# Designing a minibinder against hypoxanthine-guanine phosphoribosyltransferase

The target is hypoxanthine-guanine phosphoribosyltransferase, an enzyme that recycles purine bases into nucleotides. The site spans a helix, neighboring strands and the loops around them.

Target sequence: MATRSLGVVISDDEPGYDLDLFCIPHHYAEDLEKVFIPHGLIMDRTERLARDVMKEMGGHHIVALCVLKGGYKFFADLLDYIKALNRNSDGSIPMTVDFIRLKSYCNDQSTGDIKVIGGDDLSTLTGKNVLIVEDIIDTGKTMQTLLSLVKEHNPKMVKVASLLVKRTPRSVGYKPDFVGFEIPDKFVVGYALDYNEYFRDLNHVCVISETGKAKYKA

Starting binder, 64 residues: GENYSARELLNMMEEAGSDPDDRRRIAQLTLRWVVRVEEGSDDDDLRMAAIFLRFMLGRFEASQ

Backbone model:
Amino acid sequence: MATRSLGVVISDDEPGYDLDLFCIPHHYAEDLEKVFIPHGLIMDRTERLARDVMKEMGGHHIVALCVLKGGYKFFADLLDYIKALNRNSDGSIPMTVDFIRLKSYCNDQSTGDIKVIGGDDLSTLTGKNVLIVEDIIDTGKTMQTLLSLVKEHNPKMVKVASLLVKRTPRSVGYKPDFVGFEIPDKFVVGYALDYNEYFRDLNHVCVISETGKAKYKA
Amino acid sequence: GENYSARELLNMMEEAGSDPDDRRRIAQLTLRWVVRVEEGSDDDDLRMAAIFLRFMLGRFEASQ
Repeated sequence: MATRSLGVVISDDEPGYDLDLFCIPHHYAEDLEKVFIPHGLIMDRTERLARDVMKEMGGHHIVALCVLKGGYKFFADLLDYIKALNRNSDGSIPMTVDFIRLKSYCNDQSTGDIKVIGGDDLSTLTGKNVLIVEDIIDTGKTMQTLLSLVKEHNPKMVKVASLLVKRTPRSVGYKPDFVGFEIPDKFVVGYALDYNEYFRDLNHVCVISETGKAKYKA
Repeated sequence: GENYSARELLNMMEEAGSDPDDRRRIAQLTLRWVVRVEEGSDDDDLRMAAIFLRFMLGRFEASQ
């Protein structure tokens, strides 16, 4: 079984932790069922992911590319660990950061409406080790489209890091190169994951309650 | 005036050392860019970039 690591695998029957054991904003008291992934575990896992990234992608200019949809806390934390490793290496390597937003109104895998916000187009990726960073992957369709687009610009290497990957029957079979946690197909919020712009002040990945889903529904 | 892109400002923050005058200058440039977008743009993409840069600026100012 020489399979790529899927990160920390959380089982379908994982009970999680009681909210009372953690610091939870009081205004979410009835909106959450359990703490699913505590913040400390997220940080320890992210530090290890940074080491894995540098092992595979170090030694050449890395462009860290944040996929903008609101989940950029993971990008920032991962970047901090990567920078610390680069600073402490014998031959530090240039590293730059960028971001991209994908428009969801395209009706196929075409990303002709992808805009590189910040003044540069994707040609800046040519010859670089591109690390695409995402907060959660469920079907994988959007990431397959983005990978095709990025590869058209002839990077030296393209790898994908995702904090979470959902086990879902809707998956197209795409697997990121670096995975924080593989989780059941549950509705999770917190840390880098929002629901209608709520839960951004929650440090843990939590399972949302039915009350919370109804309360913050559009 | 200086018209830095969001990408340039982001990289200036990430590469900054410990010089407090330099850090203050980078923070002021970044905030000015963000406020200009927030006050003057209806472009959803630019507004998302401003939200992201404001987040990264907060992290930058909190670090010592």

All structures here are computed, and every effect on binding is a judgment drawn from a modelled interface, not a measurement.

The binder's first helix lies along the target's T96 to F99, while its third reaches from around R101 to the helix bearing A76 and D80. Each trial mutates the baseline, meaning the best design so far.

## Trial 1: L53M

The binder's L53, in helix 3, only grazes the target's F99. Does methionine make a difference?

The mutation is predicted to improve binding, and M53 joins the baseline. It too just brushes F99, so the contacts do not explain the gain.

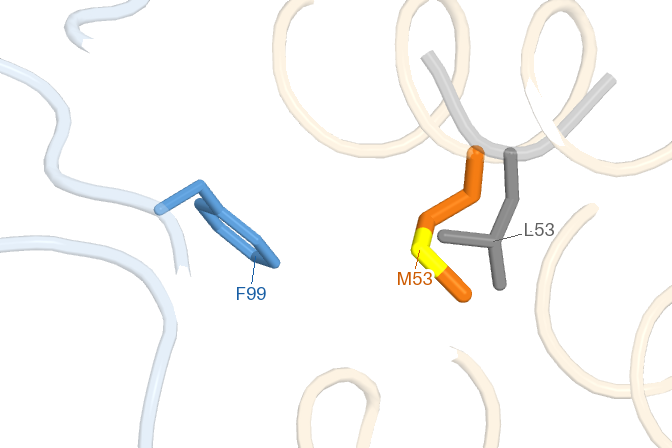
L53M beside the target's F99, with the old side chain gray, the new one orange and target residues blue. Here and below, any dashes link polar atoms that lie close in one sampled model; only those that persist from model to model count as bonds in the text.

## Trial 2: D45L

The binder's D45, in helix 3, rests against the target's R101 and I117 and forms salt bridges with R101 and K103. What happens with leucine there?

Predicted affinity falls sharply, and the baseline stands. L45 touches R101 and G118 but cannot form salt bridges. This positively charged patch probably needs an acidic partner.

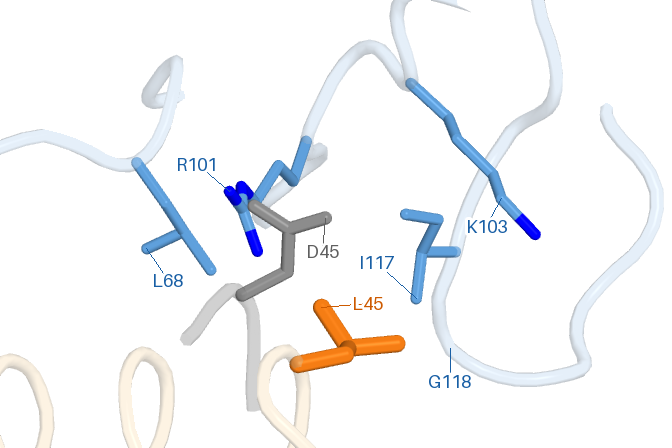
D45L with the target's L68, R101, K103, I117 and G118.

## Trial 3: F55Y and R59V

Further along helix 3, F55 lies against the target's Y72, K73 and A76, while R59 touches A76 and pairs with D80, close to the positive K83. How do tyrosine and valine fare?

Together they are predicted to impair binding severely and are dropped. The variant cannot be placed reliably on the target. The added hydroxyl or the short, branched valine could be responsible, but this trial cannot separate them.

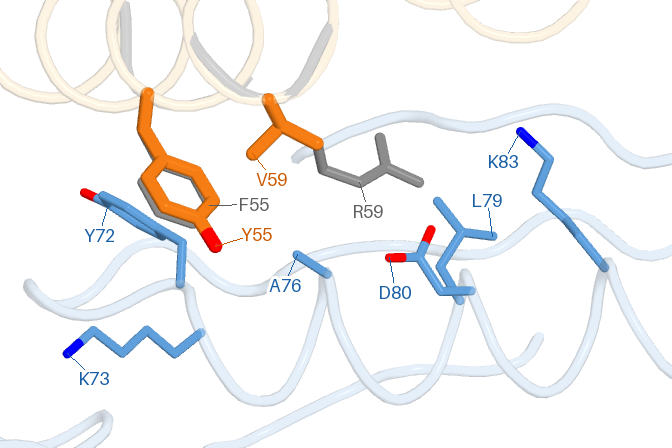
F55Y and R59V laid onto the earlier design's pose, with the target's Y72, K73, A76, L79, D80 and K83.

## Trial 4: S5K and F52M

The binder's S5, in a loop, has no consistent target contact. Its F52, in helix 3, sits among the target's C66, L68, Y72, F75 and F99. What do lysine and methionine do?

The pair is predicted to be very harmful and is not kept. K5 meets G119 and forms a salt bridge with D120, but M52 loses C66 and F75. Poorer filling of this hydrophobic pocket is a plausible cause, though K5 may contribute.

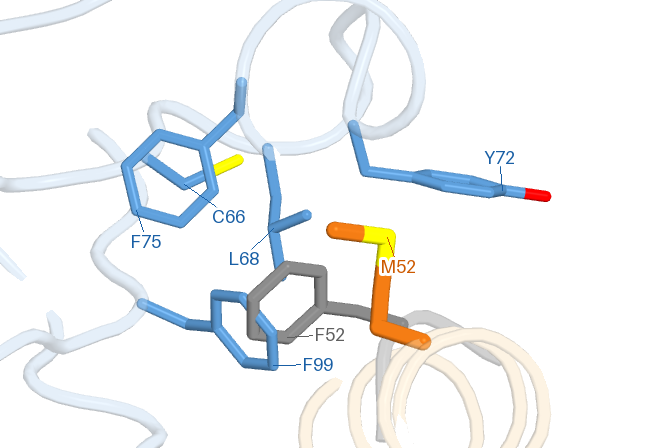
F52M with the target's C66, L68, Y72, F75 and F99.

## Trial 5: E14F

In helix 1, E14 touches the target's V97 and makes both a salt bridge and a backbone hydrogen bond with K83. What comes of trading its charge for a ring?

Predicted affinity rises, so F14 is carried forward. The backbone hydrogen bond survives, and the ring nestles against L79, K83, M95 and V97. Covering this largely nonpolar surface seems to be worth more than the salt bridge.

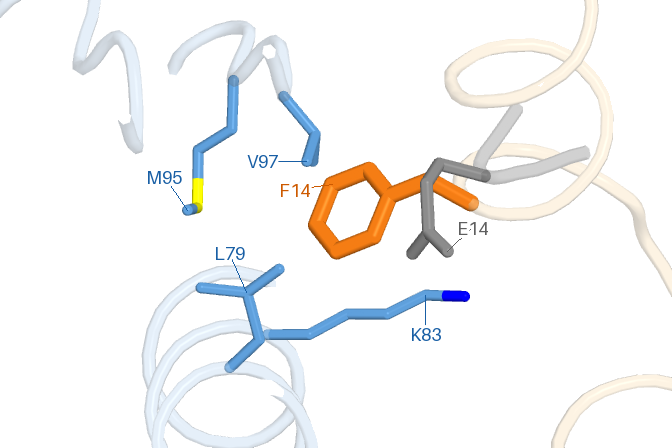
E14F with the target's L79, K83, M95 and V97.

## Trial 6: F52V

The binder's F52 still occupies the pocket of C66, L68, Y72, F75 and F99. How does valine compare?

It is predicted to impair binding, and F52 stays. V52 loses C66 and F75, while the binder's A6 and A49 slip off F99. New contacts from M53 and M56 apparently cannot make up for a side chain too short for the pocket.

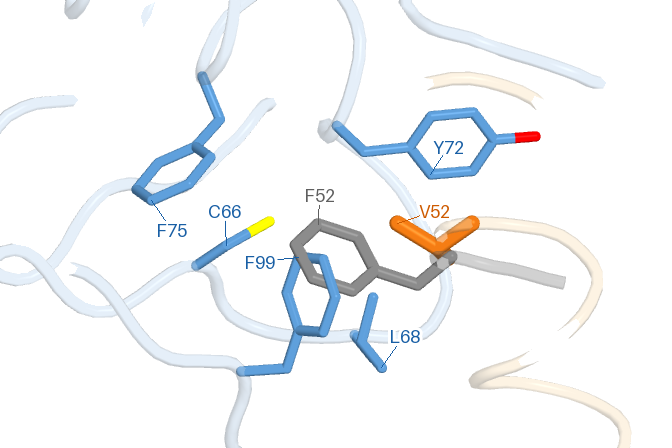
F52V with the target's C66, L68, Y72, F75 and F99.

## Trial 7: M56F

M56, in helix 3, leans on the target's F75. What if it becomes phenylalanine?

Predicted affinity falls, leaving the baseline unchanged. F56 keeps F75 and adds A76, so lost contacts are not the explanation. The rigid ring may fit less comfortably than flexible methionine.

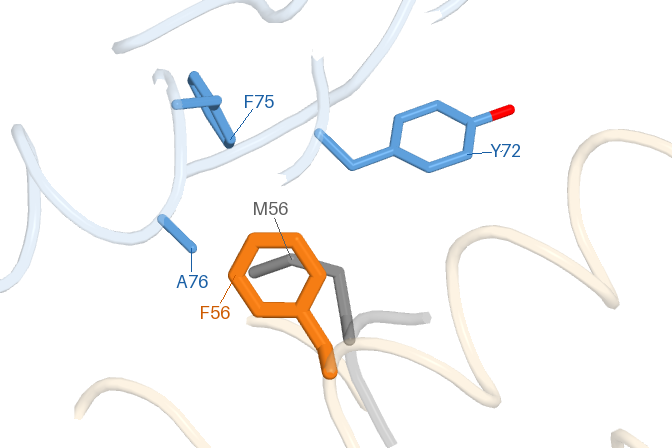
M56F with the target's Y72, F75 and A76.

## Trial 8: E15H and M48E

E15, in helix 1, has only a glancing contact with the target's M95. M48, in helix 3, lies against K69 and R101. How do histidine and glutamate perform?

The pair is predicted to be helpful, and both enter the baseline. H15 hydrogen-bonds to the backbone of M95, while E48 keeps both neighbors and adds a salt bridge with K69. Either interaction, or both, could account for the gain.

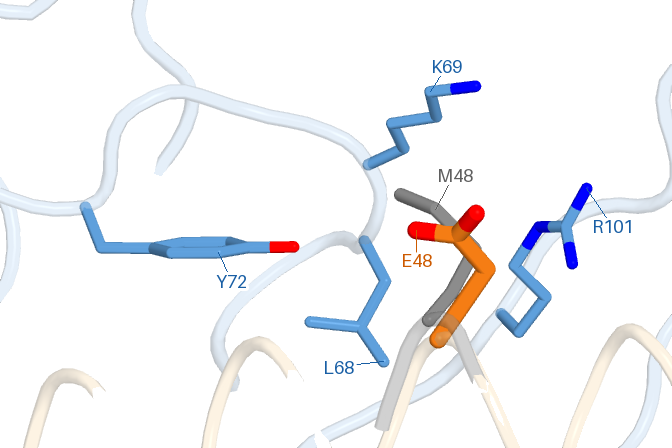
M48E with the target's L68, K69, Y72 and R101.

## Trial 9: R59E

The binder's R59 now touches the target's A76 and forms salt bridges with D77 and D80. What does reversing its charge do?

Predicted affinity hardly moves, and R59 remains. E59 still touches A76 but sits near the like charges of D77 and D80, and the binder's F55 loses A76. The salt bridges evidently contribute little, perhaps because water competes for them.

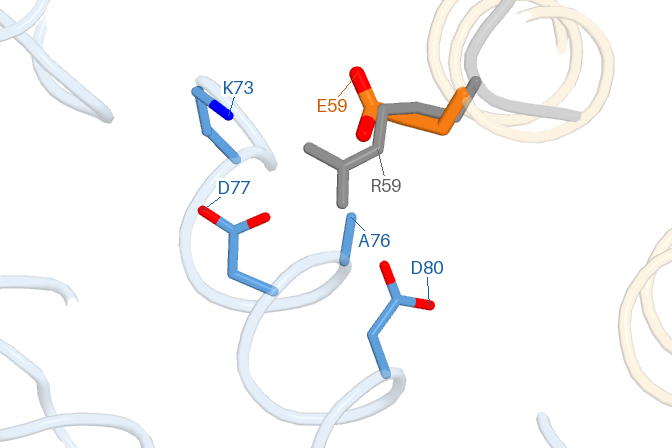
R59E with the target's K73, A76, D77 and D80.

## Trial 10: D44Q

D44, in helix 3, makes no lasting contact with the target. Does glutamine change anything?

The mutation is predicted to be harmless but no better, so it is left out. Q44 only skims R101, probably too lightly to matter.

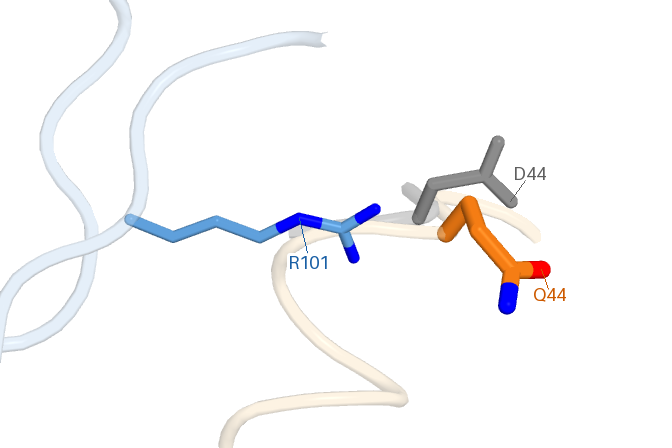
D44Q near the target's R101.

## Trial 11: F52L and R59W

F52 contacts the target's C66, L68, Y72, F75 and F99, and R59 meets A76, D77 and D80. What follows from leucine and tryptophan in their places?

The combination is predicted to impair binding and is set aside. L52 misses C66 and F75, and W59 rests on A76 and D80 without salt bridges. The binder's D45, F55 and M56 also lose packing. The pocket losses echo earlier replacements of F52, although W59 may share the blame.

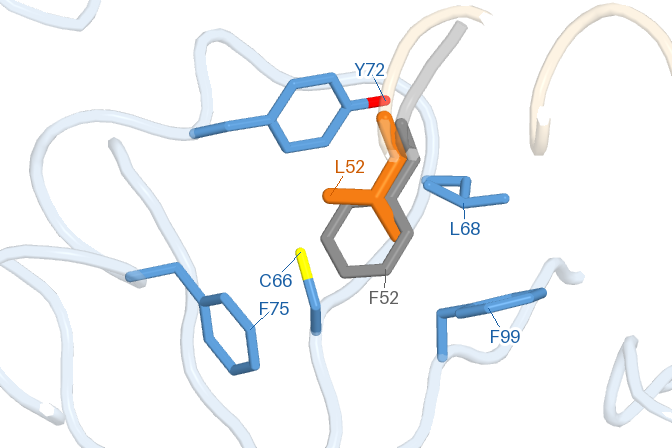
F52L with the target's C66, L68, Y72, F75 and F99.

## Trial 12: G58A

G58, in helix 3, has no regular partner on the target. Does an added methyl group matter?

Predicted affinity stays about level, and glycine is retained. Alanine generally suits helices, but A58 does not engage the target either, which likely explains the result.

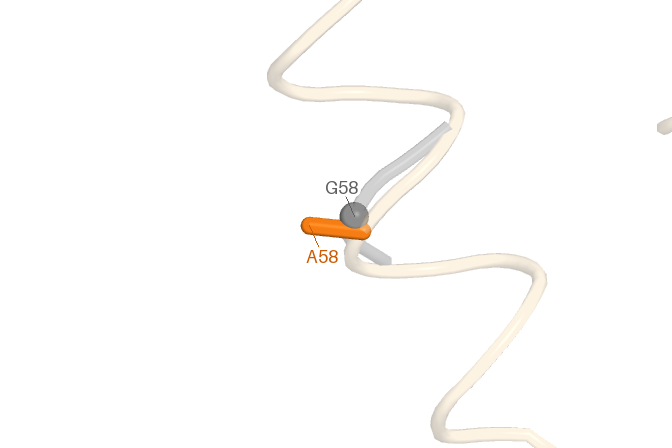
G58A, with no target residue close enough to be drawn.

## Trial 13: A49P

The binder's A49 sits against the target's F99. How does proline behave at this point in helix 3?

It is predicted to be harmless, with no gain to earn it a place. P49 touches L68 as well as F99, and the binder's R47 pairs with the target's E197. The binder's D45 trades packing on R101 for a backbone hydrogen bond, and E48 loses packing on K69. These shifts may roughly cancel.

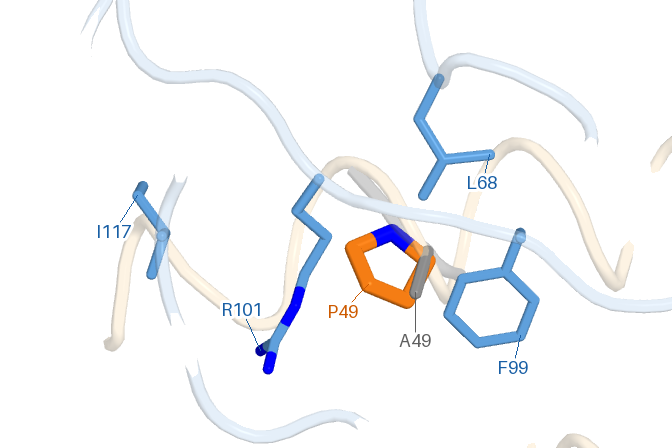
A49P with the target's L68, F99, R101 and I117.

## Trial 14: F52V

The baseline has gained H15 and E48 since trial 6, and F52 has the same pocket neighbors. How does valine fare in this setting?

Again predicted affinity falls, and the ring stays. V52 reaches only the target's Y72 and F99, losing C66, L68 and F75. The gains elsewhere do not appear to relieve the need to fill this pocket.

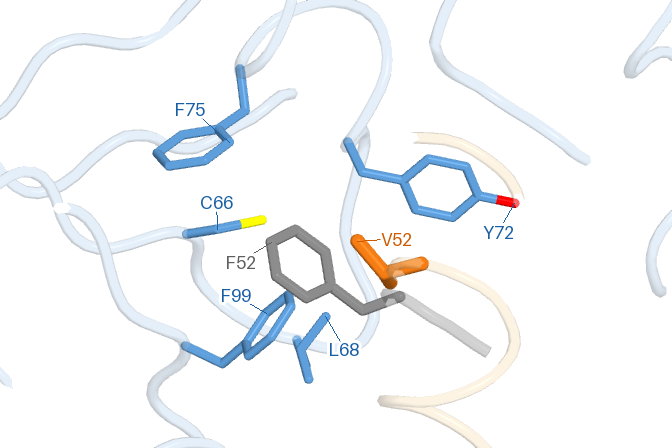
F52V with the target's C66, L68, Y72, F75 and F99.

## Trial 15: A6D and F52V

A6, in helix 1, touches the target's F99, which also borders the pocket holding the binder's F52. What happens when aspartate at 6 accompanies valine at 52?

The pair is predicted to be harmful and is discarded. D6 gives up F99 for a salt bridge with R101, and V52 again misses C66 and F75. Valine alone produces a similar predicted loss, so it probably explains this one.

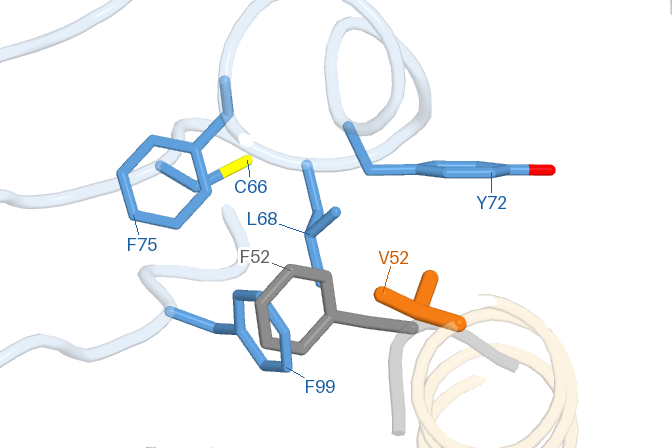
F52V with the target's C66, L68, Y72, F75 and F99.

## Trial 16: E48Q and A49V

The binder's E48 touches the target's R101 and pairs with K69, while A49 meets F99. What is the effect of glutamine and valine?

Predicted affinity is essentially unchanged, as is the baseline. Q48 keeps R101 but loses K69, V49 stays on F99, and the binder's D44 gains a salt bridge with R101. The K69 bridge may be dispensable, or the other changes may compensate.

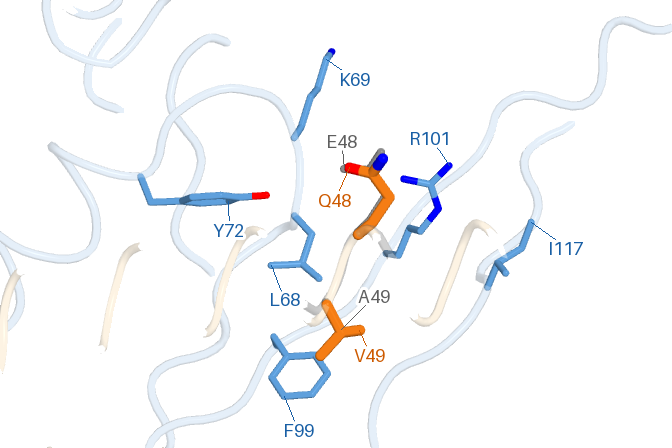
E48Q and A49V with the target's L68, K69, Y72, F99, R101 and I117.

## The resulting design

The best design comes from trial 8 and carries E14F, E15H, M48E and L53M. It is predicted to bind far better than the starting design, with a confidently modelled interface.

Final sequence: GENYSARELLNMMFHAGSDPDDRRRIAQLTLRWVVRVEEGSDDDDLREAAIFMRFMLGRFEASQ

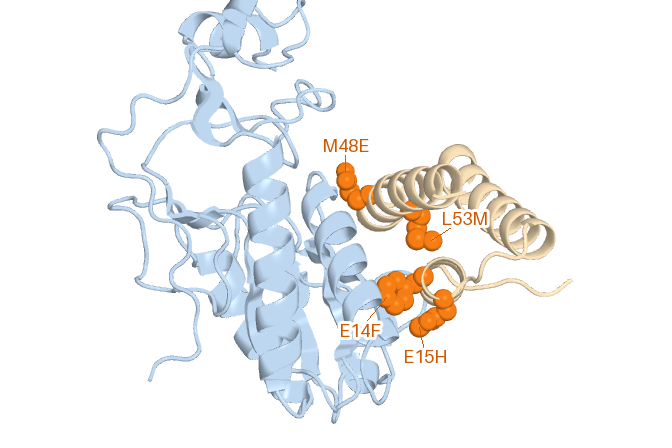
The whole final complex, with the target pale blue, the binder pale orange and side chains that differ from the start as orange spheres.

## What this target wants from a binder

The predictions favor phenylalanine at binder position 52, filling the target's pocket of C66, L68, Y72, F75 and F99, and at position 14, covering L79, K83, M95 and V97. They also favor aspartate at 45 facing the target's R101, and methionine at 53 and 56. H15 and E48 are favored as a pair, with their separate contributions unresolved.

The binder's R7 pairs with the target's D98 and D120, and its N11 hydrogen-bonds to the backbone of V97, but neither is tested. Binder positions 44, 49 and 58 appear tolerant, and 59 accepts a charge reversal.

The models argue against smaller, nonaromatic side chains at 52, leucine in place of the acid at 45, phenylalanine at 56, and F55Y combined with R59V.